# A Nanobody Against the Loops of Propanediol Dehydratase

A surface built largely from loops poses a mixed chemical problem. At this site on propanediol dehydratase from Aeromonadaceae, prolines and aliphatic side chains lie among charged residues and exposed peptide groups. Covering the former releases ordered water, while covering the latter carries a cost unless new polar partners are supplied.

The target sequence was: MKSLHEELPVVLVHLLAGCDAGLWQQVFYGIEEEGIPFLLQPTESGDVVTAAYDAAQRSPLLVGMACTRNDIVVHFKNLRPEAPLFRLSQPLQQKTDVLRSLGNNAARLVKGLPFKSL

The starting nanobody was: QVQLQESGGGLVQAGGSLRLSCAASGFTFSDYEMGWYRQAPGKEREFVAAILRGGNTFYADSVKGRFTISRDNAKNTVYLQMNSLKPEDTAVYYCAAYSYRGGEAHDYWGQGTQVTVSS

All structures and changes in binding described here were predicted by computation, and none was observed experimentally. Residues are numbered sequentially along each chain, without an antibody numbering scheme.

In the starting model, nanobody Glu33 (CDR1) and Leu52 (CDR2) lay against target Pro37. Elsewhere in CDR2, Ala50 met target Pro9, Asn56 met target Lys111, and Phe58 covered target Leu61 and Val110. In CDR3, Tyr98 rested on target Leu8 and Pro9, Tyr100 spanned target Val10 and Pro37, and Gly103 shared a backbone hydrogen bond with target Leu40. From the framework, Tyr37 hydrogen-bonded to the backbone of target Glu7, and Phe47 touched target Pro60. This design was the first lead, and each mutant was built from and compared with the current lead.

## E33N/N56L

The calculation disfavored E33N/N56L. The replacements shortened the side chain facing target Pro37 and removed the amide beside target Lys111. The mutant could not be placed reliably, leaving its contacts unknown.

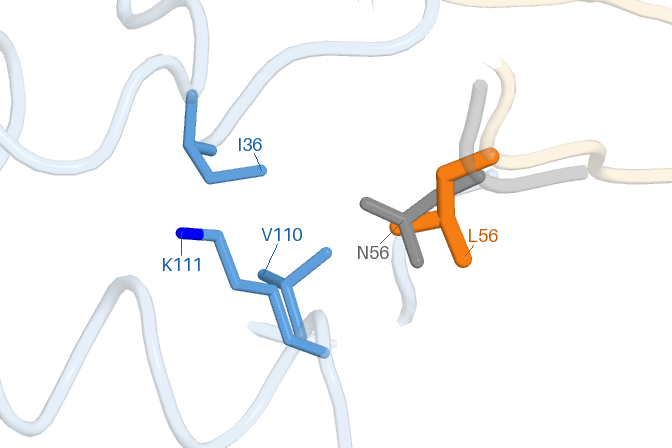
N56L is shown near target Ile36, Val110 and Lys111, with the old side chain gray, the new one orange and target residues blue. Here and below, any dashes link polar atoms that lie close in one sampled model; the discussion ignores those that don't recur across predictions.

## F58L/A105L

Predicted binding fell sharply with F58L/A105L. Phe58 had covered target Leu61 and Val110, whereas Ala105 in CDR3 had only grazed target Leu8 and Leu39. Losing the broad aromatic face was a plausible cause, but no dependable complex emerged to support this.

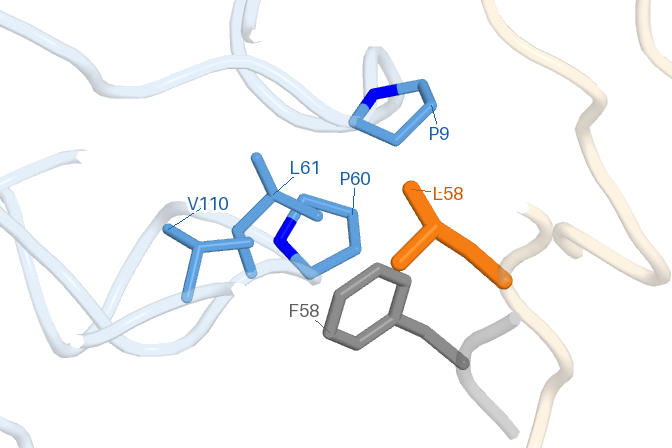
F58L is shown with target Pro9, Pro60, Leu61 and Val110.

## A50Y/N56D

A50Y/N56D was strongly disfavored, and its binding geometry was uncertain. Tyrosine may have been too bulky where alanine had fitted against target Pro9. Any attraction between the new aspartate and target Lys111 was insufficient to rescue the pair.

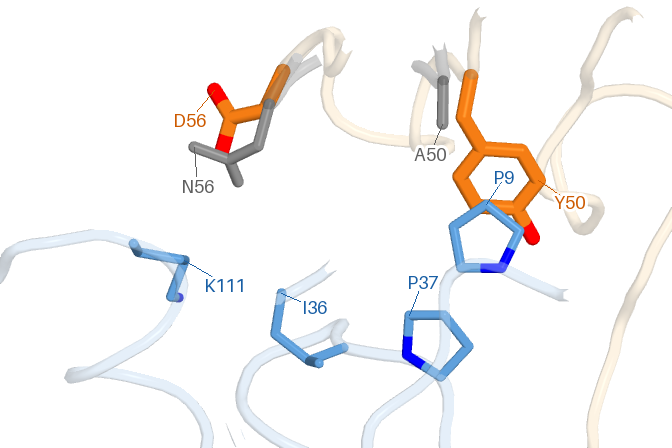
A50Y/N56D is shown with target Pro9, Pro37 and Lys111.

## L52I/D107Y

With L52I/D107Y, predicted binding was reduced. Ile52 still met target Pro37, and Tyr107 in CDR3 reached target Leu4 and His5, where aspartate had made no lasting contact. These contacts did not explain the loss.

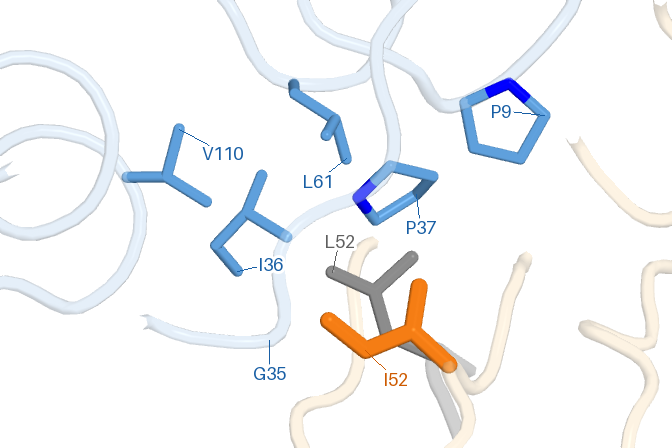
L52I is shown with target Pro37, Leu61 and neighboring residues.

## E33K/Y98V

E33K/Y98V greatly reduced predicted binding and gave no reliable complex. One replacement reversed the charge beside target Pro37, and the other removed the ring that had covered target Leu8 and Pro9. Either could have been responsible.

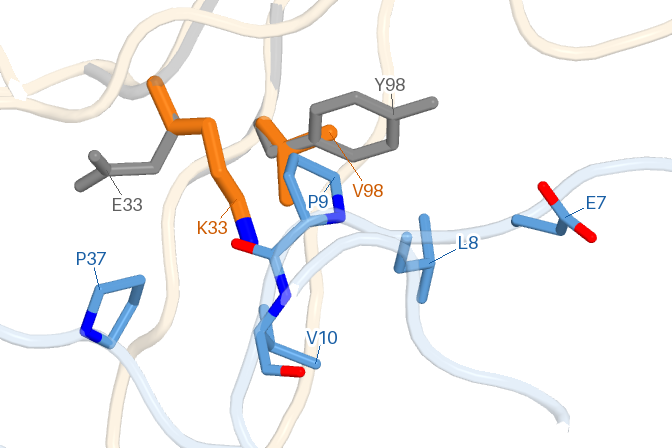
E33K/Y98V is laid onto the earlier design's pose beside target Leu8, Pro9 and Pro37.

## N56G/Y98W

The calculation strongly disfavored N56G/Y98W. Glycine removed the side chain that had met target Lys111, while tryptophan demanded more room at target Leu8 and Pro9. Without a trustworthy structure, both remained possible explanations.

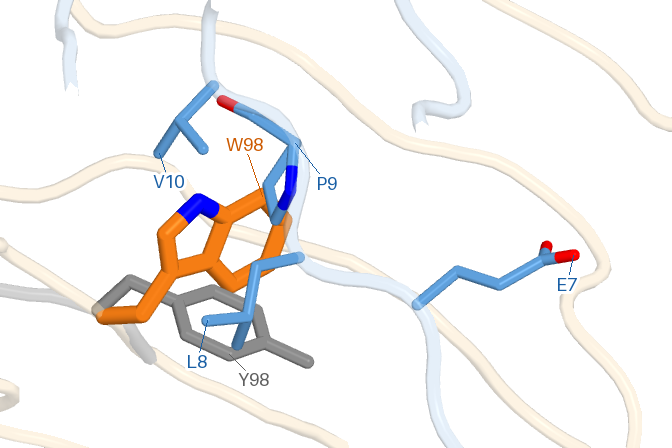
Y98W is superimposed on the earlier design's pose near target Glu7 through Val10.

## E33M/Y100N

Predicted binding was reduced for E33M/Y100N, whose placement was unresolved. Both original residues had touched target Pro37, and Tyr100 had also covered target Val10. A small, polar asparagine was probably a poor match for those hydrocarbon surfaces, although Met33 may have contributed.

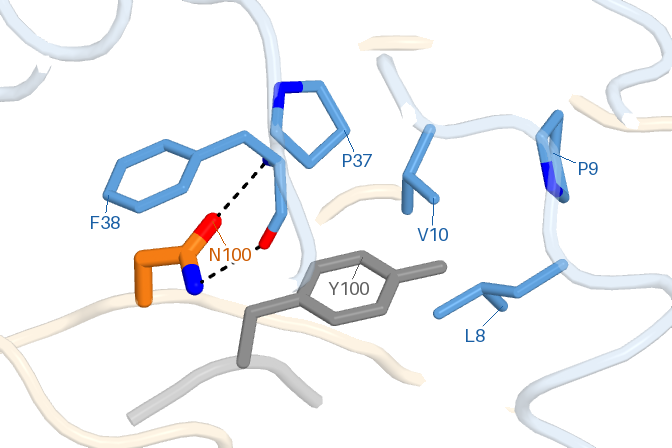
Y100N is shown with target Val10, Pro37 and Phe38.

## E33Q

The single replacement E33Q was strongly disfavored. Glutamine nearly preserves the shape of glutamate, so the result suggested that the negative charge mattered. The original contact with uncharged target Pro37 did not explain why, and the mutant had no well-defined binding mode.

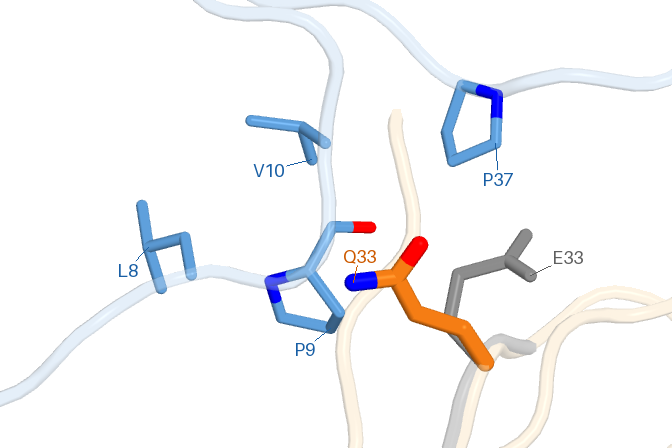
E33Q is laid onto the earlier design's pose near target Pro9, Val10 and Pro37.

## Y100F/A105L

Predicted binding was greatly improved by Y100F/A105L, which became the current lead. Phe100 kept the contacts with target Val10 and Pro37 and added target Leu39, while framework Phe47 gained target Glu7. Leu105, like alanine, only brushed target Leu8 and Leu39. Removing a hydroxyl from nonpolar surroundings could have lowered the cost of shedding water, but the two contributions were not separated.

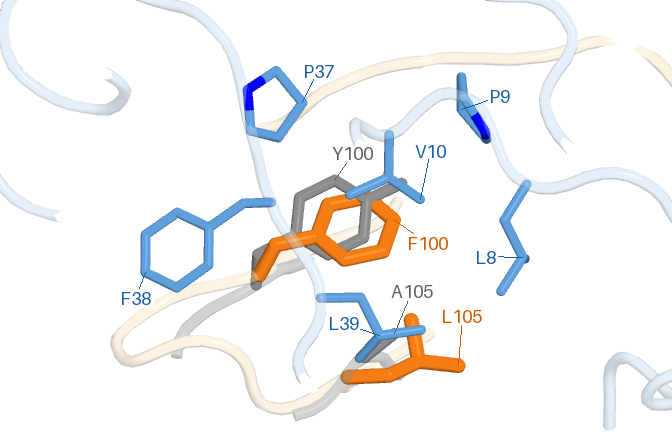
Y100F/A105L is shown with target Leu8, Val10, Pro37 and Leu39.

## N56R/H106N

The calculation disfavored N56R/H106N. Arg56 stayed against target Lys111 and added a hydrogen bond to its backbone, while CDR3 position 106 made no persistent contact in either form. However, nanobody Tyr37 lost its hydrogen bond to target Glu7, and Tyr98 lost its packing against target Pro9. The local gain apparently came at a greater cost elsewhere.

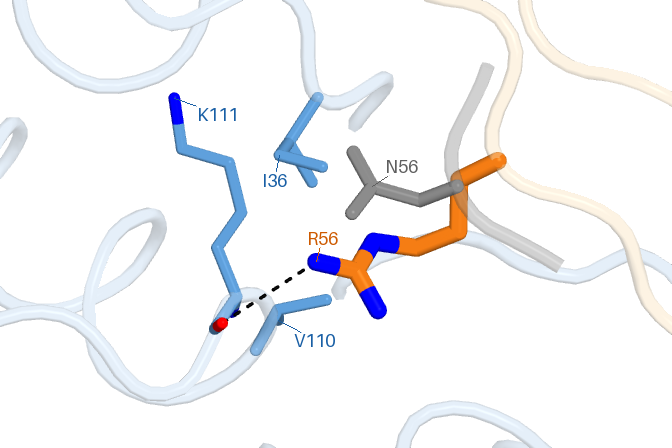
N56R is shown beside target Ile36, Val110 and Lys111.

## F100I/D107Q

F100I/D107Q was favored by the calculation and carried forward. Of the three target partners of Phe100, Ile100 retained only Leu39. Position 107 exchanged glancing contacts with target Met1 and Lys2 for equally light ones with target Leu4 and Leu8.

The gains lay elsewhere: nanobody Tyr98 hydrogen-bonded to the backbone of target Pro9, Phe47 reached that same proline, and Leu105 met target Leu4. A smaller hydrophobic residue at position 100 may have let the surrounding interface settle closer.

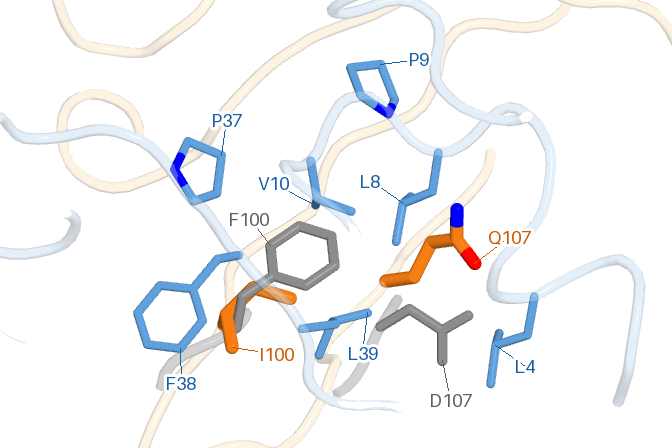
F100I/D107Q is shown with target Leu4, Leu8, Val10, Pro37 and Leu39.

## R53N/Y98W

R53N/Y98W reduced predicted binding. Trp98 preserved tyrosine's contacts with target Leu8 and Pro9, including the hydrogen bond. In CDR2, the shorter Asn53 scarcely reached target Gly35, against which arginine had rested, and nanobody Leu105 lost target Leu4. These losses at the edges may have accounted for the decline.

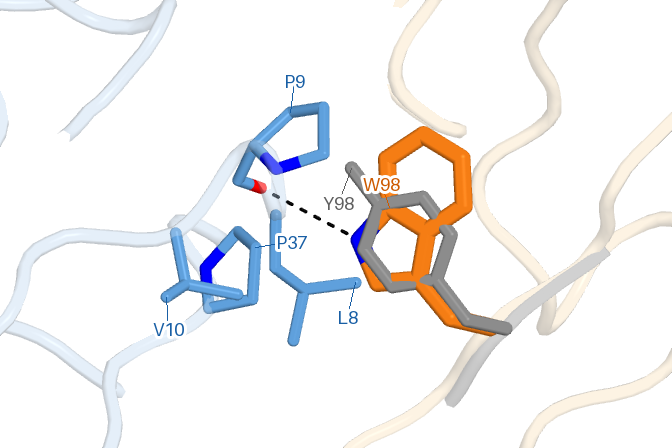
Y98W is shown with target Leu8, Pro9, Val10 and Pro37.

## F58Y/Y98W

Predicted binding dropped steeply with F58Y/Y98W. Tyr58 still covered target Leu61 and Val110 and added a hydrogen bond to the latter's backbone. Trp98 remained on target Leu8 and Pro9 but lacked the hydrogen bond to that proline. The exchange of polar partners may have been unequal, or the larger side chains harder to accommodate.

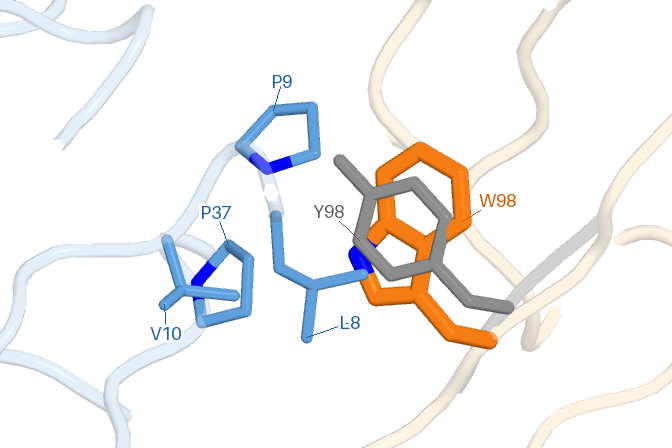
Y98W is shown beside target Leu8 through Val10 and Pro37.

## N56I/L105N

N56I/L105N was strongly disfavored. Ile56 maintained the contact with target Lys111, but whereas Leu105 had nestled against target Leu4 and Leu8, Asn105 only skimmed target Leu8 and Leu39. An amide was probably ill suited to this cluster of leucines, though a cost from Ile56 could not be excluded.

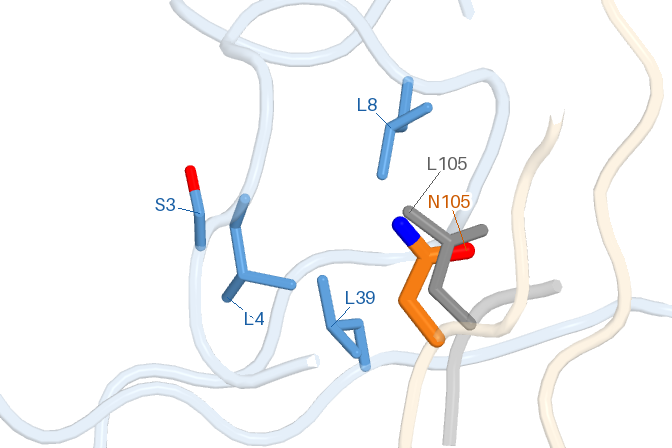
L105N is shown with target Ser3, Leu4, Leu8 and Leu39.

## Q107D

Q107D improved predicted binding, and this mutant became the current lead. Glutamine had grazed target Leu4 and Leu8, while the restored aspartate had no stable target partner, so direct contacts did not explain the gain. The result also implied that Ile100 had supplied the benefit of F100I/D107Q.

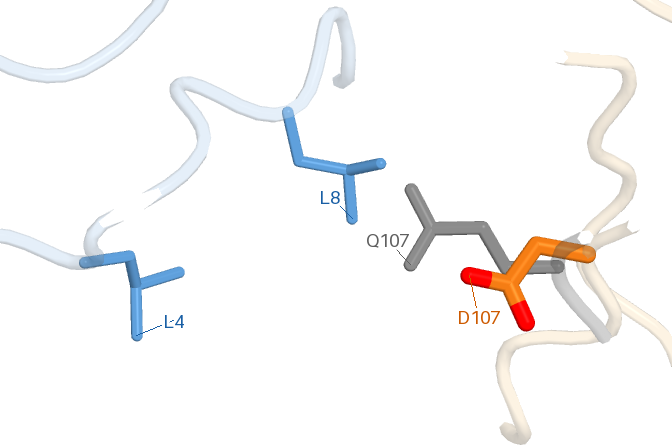
Q107D is shown near target Leu4 and Leu8.

## F58Y/Y98W with Asp107

On the new lead, F58Y/Y98W was disfavored. Tyr58 again added a hydrogen bond to the backbone of target Val110, and this time Trp98 kept the bond to target Pro9. Loss of that bond therefore could not explain both results for this pair. Nanobody Phe47 lost target Glu7 and Arg53 lost target Gly35, suggesting that the extra bulk disturbed the wider fit.

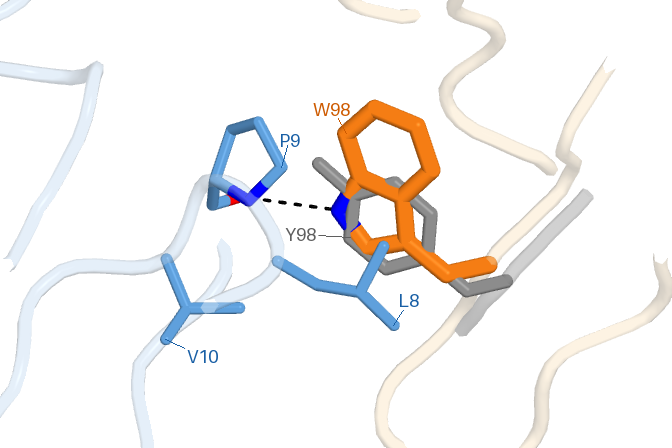
Y98W is shown against target Leu8, Pro9 and Val10.

## L52A/H106N

A large reduction in predicted binding followed L52A/H106N. Leu52 had bridged target Pro37 and Leu61, but alanine made only faint contact with target Gly35 and Pro37. Position 106 still lacked a steady partner.

The surrounding interface shifted. Nanobody Asn56 left target Lys111 and hydrogen-bonded to the backbone of target Gly35, Phe58 gained target Ile36, Phe47 lost target Glu7, and Arg53 lost target Gly35. Leucine had probably filled a space that this rearrangement could not close.

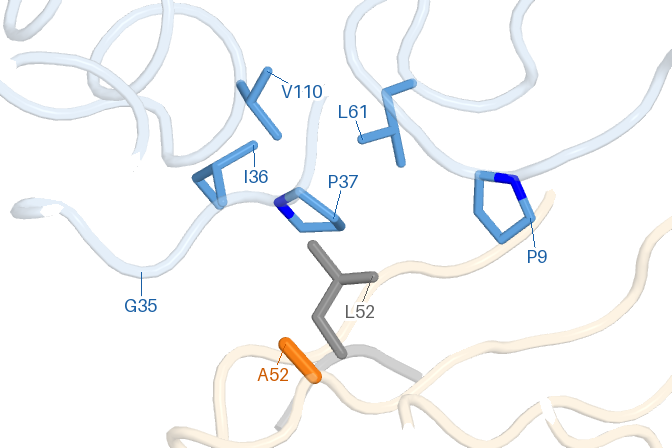
L52A is shown with target Gly35, Ile36, Pro37 and Leu61.

## Y98H

The calculation strongly disfavored Y98H. Histidine still touched target Pro9 but lost both the hydrogen bond to its backbone and the contact with target Leu8. Nanobody Phe47 also parted from target Pro9, and Arg53 from target Gly35. The smaller, more polar ring apparently could not reproduce tyrosine's combination of reach and nonpolar surface.

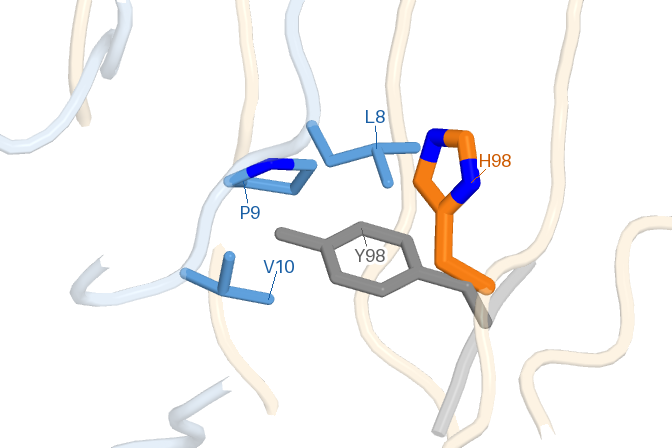
Y98H is shown with target Leu8, Pro9 and Val10.

## F58Y/L105W

Predicted binding was reduced with F58Y/L105W. Tyr58 kept target Leu61 but traded packing against target Val110 for a hydrogen bond to its backbone. Trp105 retained target Leu8 and added target Leu39, and Ile100 gained target Pro37. Against this, nanobody Tyr98 lost target Leu8 and Arg53 lost target Gly35. The large indole may have competed with Tyr98 for the same leucine.

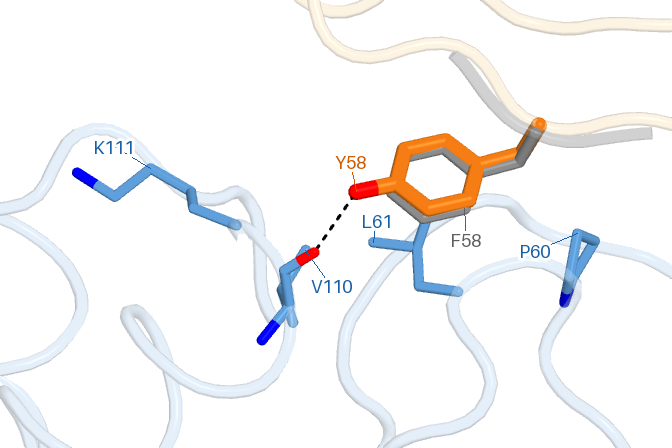
F58Y is shown with target Pro60, Leu61, Val110 and Lys111.

## The resulting design and its site

The best design overall carried Y100I/A105L. Its predicted binding was greatly improved over the start, and its interface was modelled with confidence.

Its sequence was: QVQLQESGGGLVQAGGSLRLSCAASGFTFSDYEMGWYRQAPGKEREFVAAILRGGNTFYADSVKGRFTISRDNAKNTVYLQMNSLKPEDTAVYYCAAYSIRGGELHDYWGQGTQVTVSS

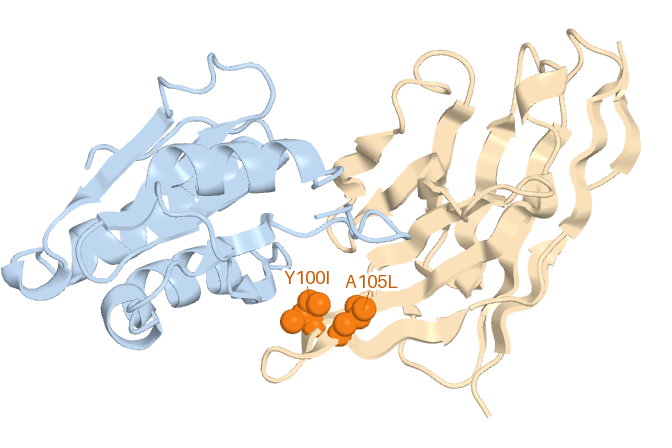
The whole complex is shown with the target pale blue, the nanobody pale orange and the Y100I/A105L side chains as orange spheres.

The predictions favored closely fitted nonpolar side chains over the target's prolines and aliphatic residues. In CDR3, this meant isoleucine at position 100 against target Val10 and Leu39, probably leucine at 105 against target Leu8, and tyrosine at 98, which covered target Leu8 and Pro9 while hydrogen-bonding to the proline backbone. In CDR2, the evidence came from paired replacements and pointed to a small Ala50 at target Pro9, Leu52 across target Pro37 and Leu61, and Phe58 over target Leu61 and Val110.

Polar groups completed the modelled interface. Nanobody Tyr37 bonded to the backbone of target Glu7, Glu44 formed a salt bridge with target Lys2, and Arg53 and Asn56 lay against target Gly35 and Lys111, respectively. The calculation also preferred acidic Glu33 and Asp107 to glutamine in the nanobody, for reasons the contacts did not reveal.

The predictions argued against neutralizing nanobody position 33 or putting histidine at 98. Less directly, they argued against trimming 52, enlarging 50, 58 or 98, and placing asparagine at 100 or 105. Several mutants gained a hydrogen bond or a contact and were still disfavored, so an added interaction had to be judged by its effect on the whole interface.